Minibinder mutations against a bacterial HTH arsR-type domain-containing protein

A histidine on a target helix sat at the heart of the modelled site, with nonpolar side chains and a run of arginines and lysines nearby. The target was a bacterial HTH arsR-type domain-containing protein, and its partner a 78-residue minibinder. All structures were computer models, and all binding effects were predicted from them, not measured.

Target sequence: MSKQDVCQISCVHEEKVSRIKETLFTHNTLDVAKIFKALADDTRIKIAYILALEEELCVCDIAAIIDASTATTSHHLRLLRKMGLTKYRKEGKQVYYSLDDDHVKDLIKIAFEHQQEINNRLAEEVVKS

Starting binder: GNAMERIIEYIIAALRVFAKDGATAREVAQAFEDILSSPIVRDFFQRVLEQGDDAISDEDLDEVEEEIDDIVFDYMFN

Predicted complex (target, then binder):
């Protein structure tokens, strides 16, 4: 008995596959996956989101917002920075973090918008069933 | 304040993040052992014990914290 979500026969479209493979292999997809692994944490997503809202925040304020220690917050921020997702600047004794660029900001905003859309569809399904 | 306490708290925070990421107890213990085996971390503790907190600059603290981060990050992503 065949599964509905897999091809029942081999149907490789060789020219299309070859073209797509060439494009795919010009990228370091492992590095891209590491970006998503860096974001695969509730605390790191919270940090990224509040930095998308406020442009920049000092480390102490971030820690207060997410209800975490300064040590935990700094560790998360440094992990995000090593992956190119955040950057910082010093102003006196304070350290301010922001998202690295508008691409990162857009990535975070789109993820939240999409999740909200999913939640709305699931809520409608529960009501109808 | 207390430089040693700050770095110990940082180690704990980093290891707890690693554990939350799905690390086994064995992996957490190995990461901890690697942190304590680091020449940078050992030099830091030796300096605090021998010369006190006044010998430790903010740059020294950043260097130790970055070393802890690098060790844990390597386990998490590699």
């Amino acid at each position: 008995m065949s599964k509905q979500d897999v091809c029942q026969i081999s149907c490789v479209h060789e020219e299309k596959v070859s073209r797509i493979k060439e494009t795919l292999f010009t990228h370091n997809t492992l590095d891209v996956a590491k970006i998503f692994k860096a974001l695969a944490d509730d605390t790191r997503i919270k940090i990224a989101y509040i930095l998308a809202l406020e442009e920049e925040l000092c480390v102490c304020d971030i820690a207060a917002i997410i209800d975490a220690s300064t040590a935990t917050t700094s560790h998360h921020l440094r992990l995000l920075r090593k992956m190119g997702l955040t950057k910082y600047r010093k102003e006196g004794k304070q350290v301010y973090y922001s998202l690295d660029d508008d691409h990162v900001k857009d990535l975070i905003k789109i993820a939240f918008e999409h999740q909200q859309e999913i939640n709305n569809r699931l809520a409608e399904e529960v009501v109808k069933s | 304040g207390n430089a040693m306490e700050r770095i110990i708290e940082y180690i704990i925070a980093a290891l707890r993040v690693f554990a939350k990421d799905g690390a086994t107890a064995r992996e957490v213990a190995q990461a901890f052992e690697d942190i304590l085996s680091s020449p940078i971390v050992r030099d830091f503790f030796q300096r605090v014990l021998e010369q006190g907190d006044d010998a430790i600059s903010d740059e020294d603290l950043d260097e130790v914290e970055e070393e802890i981060d690098d060790i844990v990050f390597d386990y998490m992503f590699n």

At the start, binder helices 1 and 4 both met that histidine, target H75. Helix 4 also set acidic residues against target R78, R81 and K82, and phenylalanines against the patch around target L79.

1. The interaction made by the Y10->F, K20->E, N78->Q variant was predicted to be far weaker than that of the starting design. No reliable pose emerged. On helix 1, Y10 had hydrogen-bonded to target R78 and K20 had paired with target D41, while terminal N78 had hydrogen-bonded to target K34. Removing the hydroxyl or reversing the charge could each have hurt.

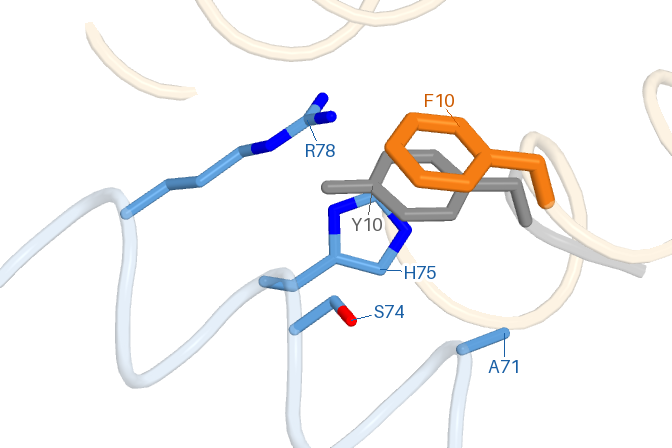
Y10->F with target A71, S74, H75 and R78, showing the old side chain in gray, the new in orange and target residues in blue. Only one of the repeated predictions is pictured each time, with dashes for its possible hydrogen bonds; the description keeps to bonds found in a majority of the models.

2. Mutations E9->V, A14->K and D62->E sent predicted affinity sharply down. The variant could not be placed with confidence. Previously, E9 had grazed target A71, A14 had rested against target H75, and D62 had formed salt bridges with target R78 and K90. A long lysine may have crowded the histidine, though its effect was not isolated.

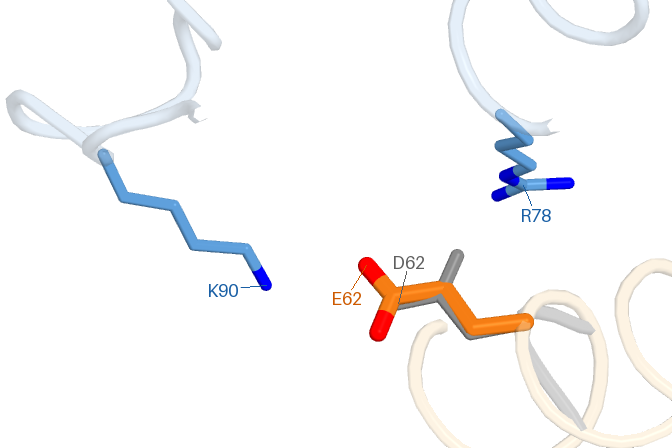
D62->E laid onto the earlier design's pose, with target R78 and K90.

3. Against the target, the R16->T variant was predicted to perform better, and it became the running best. Neither side chain at this helix 1 position held a lasting contact with the target, so contacts did not explain the gain. Less positive charge near a basic site may have helped.

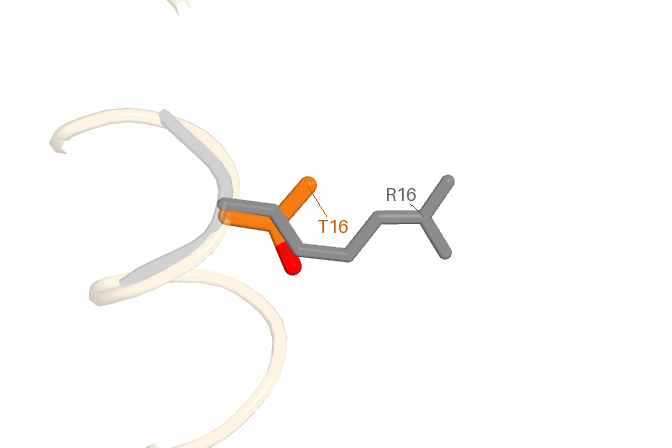
R16->T, with no target residue close enough to draw.

4. With D21->N, R26->E and V72->I, the modelled interaction gained strength over the running best, and all three mutations were carried forward. On helix 1, D21 had only brushed target K37 and R44, whereas N21 hydrogen-bonded to target D41 and R44. An amide can both donate and accept hydrogen bonds, which plausibly suited this mixed-charge pair. Position 26 on helix 2 stayed out of the interface, and I72 on helix 4 kept the contact with target H75. Binder E66 gained a salt bridge to target K82, and F77 exchanged packing against target K34 for a backbone hydrogen bond. No single mutation could be credited.

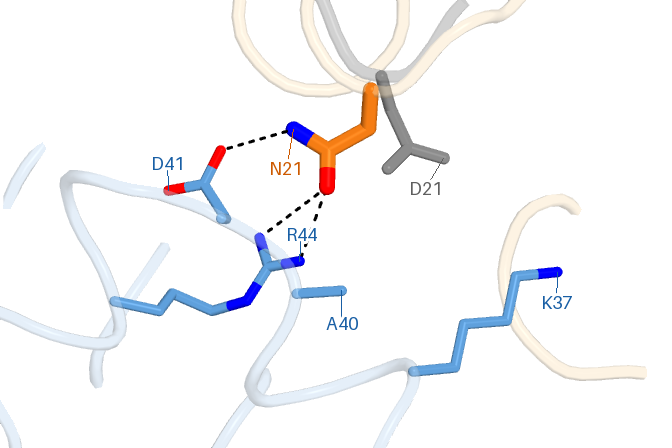
D21->N with target K37, A40, D41 and R44.

5. Mutations V17->Y, E65->Q and F73->S were flagged for a large drop in predicted affinity. The model gave no dependable pose. V17 had nestled against target H75 and H76, E65 had paired with target R78, and F73 had covered target L79, K82 and M83. Crowding, lost charge and lost hydrophobic surface were all possible causes.

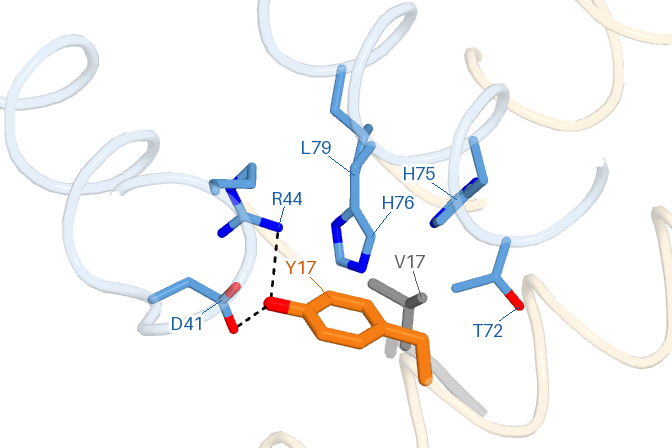
V17->Y with target T72, H75, H76 and L79.

6. The E65->I, F73->L, F77->D variant was predicted to perform far worse than the running best. Along helix 4, I65 touched target R78 without the former salt bridge, and L73 no longer reached target M83. D77 only skimmed target K34, where F77 had also lain against target K37, A38 and M83. Neighbouring contacts shifted too, including loss of the bridge from binder D62 to target R78. Reduced nonpolar coverage probably contributed.

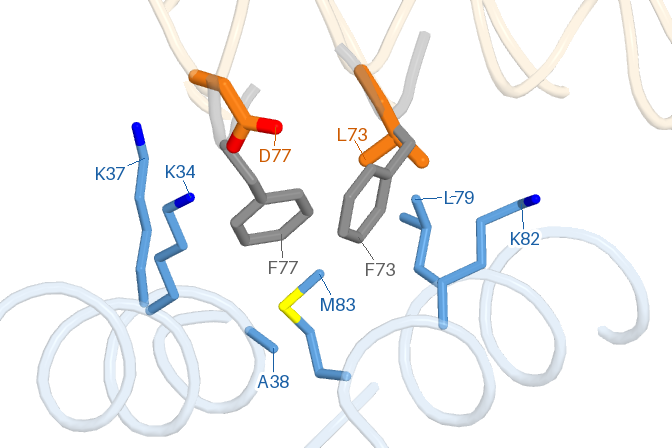
F77->D and F73->L with target K34, K37, A38, L79, K82 and M83.

7. The A14->N variant lost much of its computed binding strength against the running best. Asparagine kept alanine's contact with target H75 and even added a hydrogen bond to it. The contacts alone did not account for the loss, but a larger, polar group may have been costly to bury there.

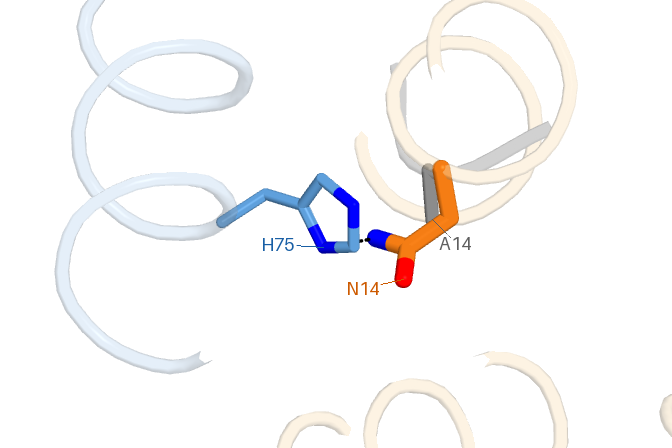
A14->N with target H75.

8. For A13->H, predicted affinity went steeply down. Like alanine, histidine at this helix 1 position lay against target A71 and T72, and it added a hydrogen bond to the latter. Elsewhere, binder D58 lost a salt bridge to target K93. The ring may have been too bulky for such a close approach between helices.

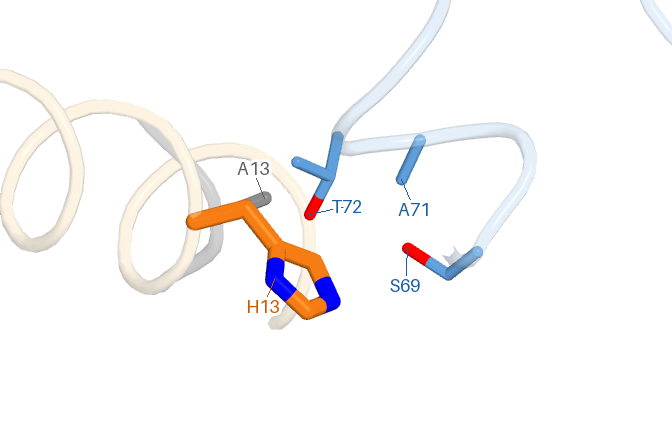
A13->H with target S69, A71 and T72.

9. Against the target, the E65->D variant performed worse than the running best in the prediction. Aspartate kept the salt bridge to target R78 and also pressed against that residue, while the link from binder D58 to target K93 disappeared. The shorter acid may have needed a less favorable geometry to reach its partner.

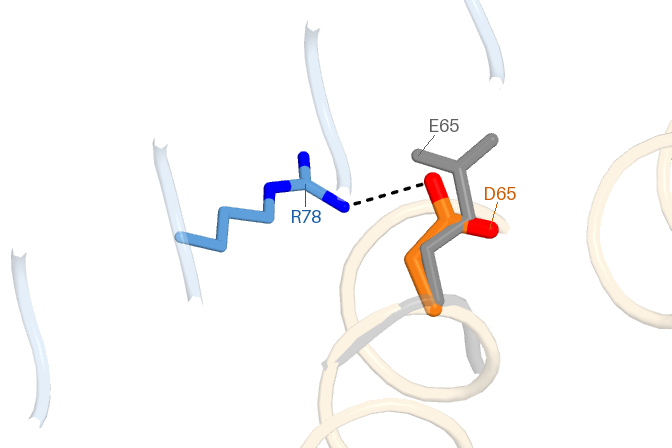
E65->D with target R78.

10. The modelled interaction of the A14->Q variant was far weaker than that of the running best. Glutamine still touched target H75, but binder Y10 lost its packing there and A13 came away from target A71 and T72. New contacts from binder D69 and F73 did not compensate. As with asparagine, extra bulk seemed to disturb the fit of helix 1.

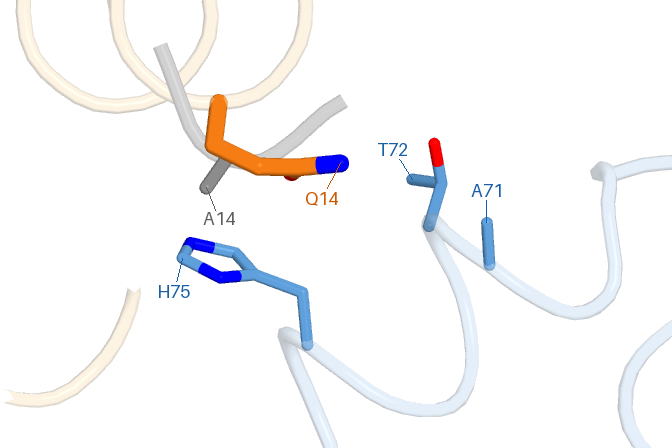
A14->Q with target A71, T72 and H75.

11. Mutations V17->A, E66->Q and D70->F brought a large fall in predicted affinity. The binder's placement was uncertain. V17 had contacted target H75 and H76, E66 had bridged to target R81 and K82, and D70 to target K82. Trimming the valine while removing both acids probably cost packing and charge attraction together.

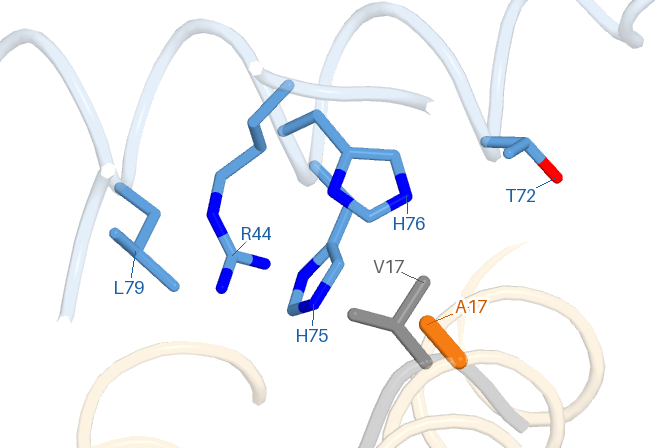
V17->A with target T72, H75, H76 and L79.

12. The D69->S variant was predicted to outperform the running best, and replaced it. On helix 4, serine kept the hydrogen bond to target H75 and the packing against target R78. Aspartate's salt bridge to that arginine was gone, but binder E66 formed one instead. A small neutral hydroxyl may have been easier to bury, with nearby acids supplying the charge.

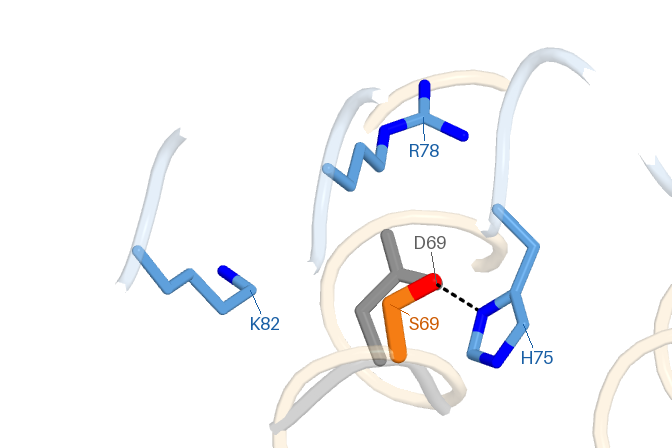
D69->S with target H75, R78 and K82.

13. With M76->Y, the computed interaction lost strength against the running best. The backbone hydrogen bond to target K37 survived, but the contact with target L79 did not. Near the end of helix 4, flexible methionine apparently reached a surface that the rigid ring could not.

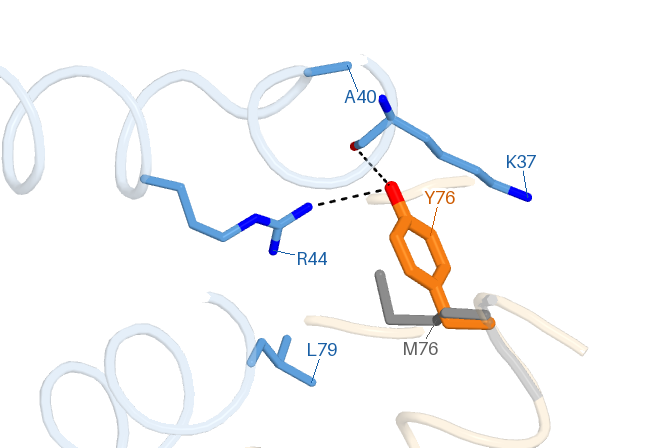
M76->Y with target K37, A40, R44 and L79.

14. Mutations N21->E, M76->E and F77->Q were flagged as far down in predicted affinity. In place of asparagine's hydrogen bonds, E21 made a salt bridge to target R44 but brought a like charge close to target D41. E76 lost contact with target L79, and Q77 only grazed target K34 and M83. Repulsion and lost hydrophobic packing could both have mattered.

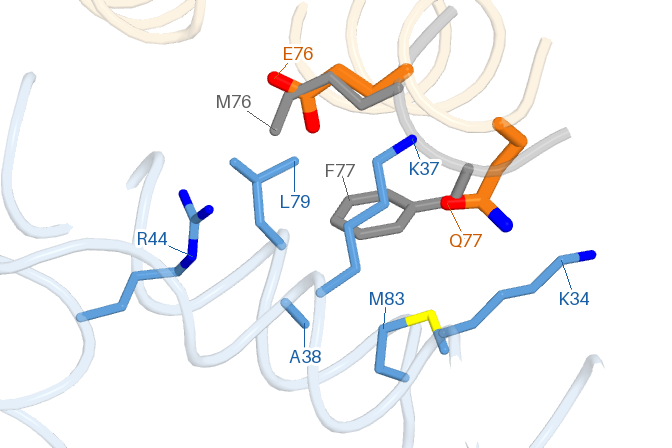
F77->Q and M76->E with target K34, K37, A38, L79 and M83.

15. The S69->T variant was predicted to perform on par with the running best, and serine was retained. Threonine preserved the hydrogen bond to target H75 and extended the packing from target R78 to H75, L79 and K82. The extra methyl seemed to be accommodated without clear benefit.

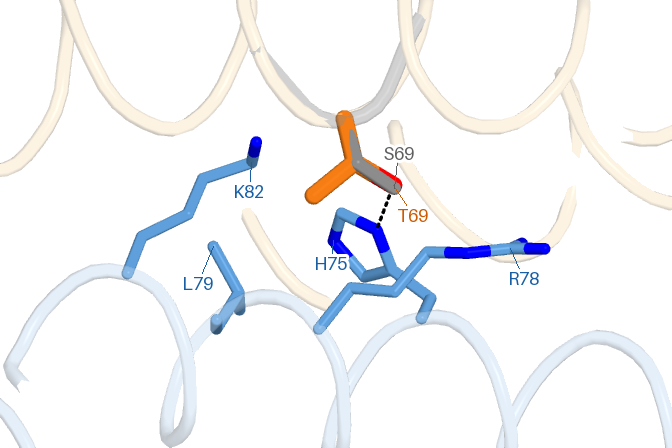
S69->T with target H75, R78, L79 and K82.

16. The interaction made by the F77->A variant was modelled as weaker than that of the running best. Alanine gave up the packing against target K37, A38 and M83, and the backbone hydrogen bond to target K34 faded to a glancing contact. This single mutation suggested that the ring helped anchor the end of helix 4.

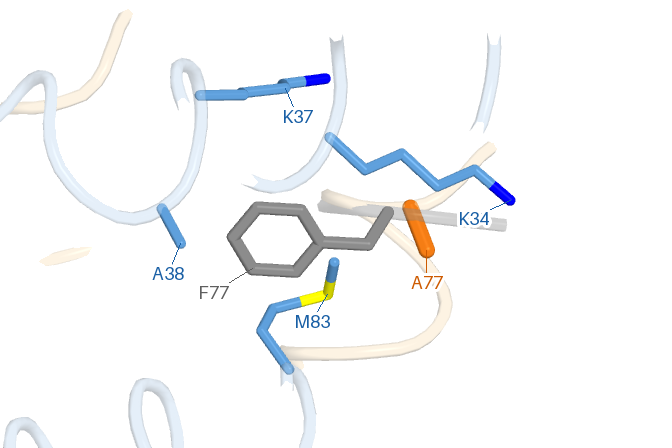
F77->A with target K34, K37, A38 and M83.

17. Mutations V17->I, S57->T and E66->D left predicted affinity about flat, and were not carried forward. I17 kept valine's contacts with target H75 and H76 and added target T72. Loop position 57 remained without a stable contact, and D66 preserved the salt bridges to target R78, R81 and K82. These conservative changes appeared tolerable as a set.

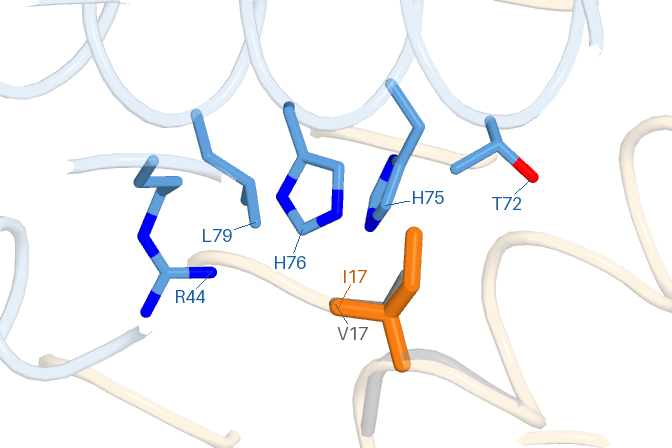
V17->I with target T72, H75, H76 and L79.

The overall best was the design from trial 12, carrying R16->T, D21->N, R26->E, D69->S and V72->I. It was predicted to bind far better than the start, with a confidently modelled interface.

Final binder: GNAMERIIEYIIAALTVFAKNGATAEEVAQAFEDILSSPIVRDFFQRVLEQGDDAISDEDLDEVEEEISDIIFDYMFN

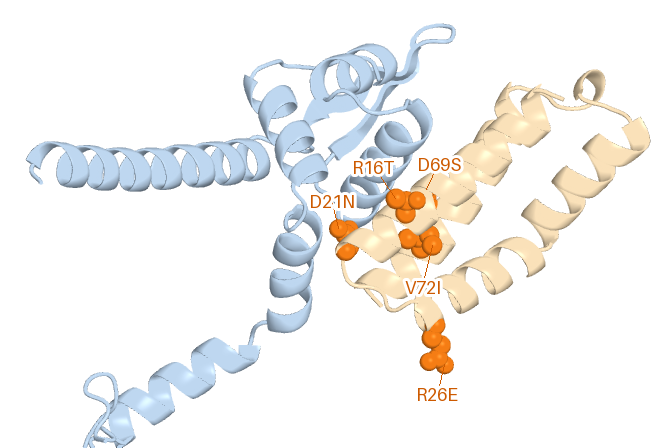
The final complex, with the target pale blue, the binder pale orange and side chains that differ from the start as orange spheres.

On binder helix 1, the predictions favored a close fit to target A71, T72, H75 and H76: alanines at 13 and 14, and valine or perhaps isoleucine at 17. The best design also kept Y10, hydrogen-bonded to target R78, and had a neutral amide at 21 for target D41 and R44, although neither position was tested alone.

On helix 4, they favored acids at 62, 65, 66 and 70 facing target R78, R81 and K82, with glutamate preferred at 65. A small hydroxyl residue at 69 suited target H75, which binder I72 also contacted. Hydrophobic F73, M76 and F77 covered the patch around target A38, L79 and M83. The changes to avoid were larger side chains at 13 or 14, even ones that added a hydrogen bond, tyrosine at 76 and loss of the ring at 77, and probably also an acid beside target D41 or removal of the acids facing the basic patch.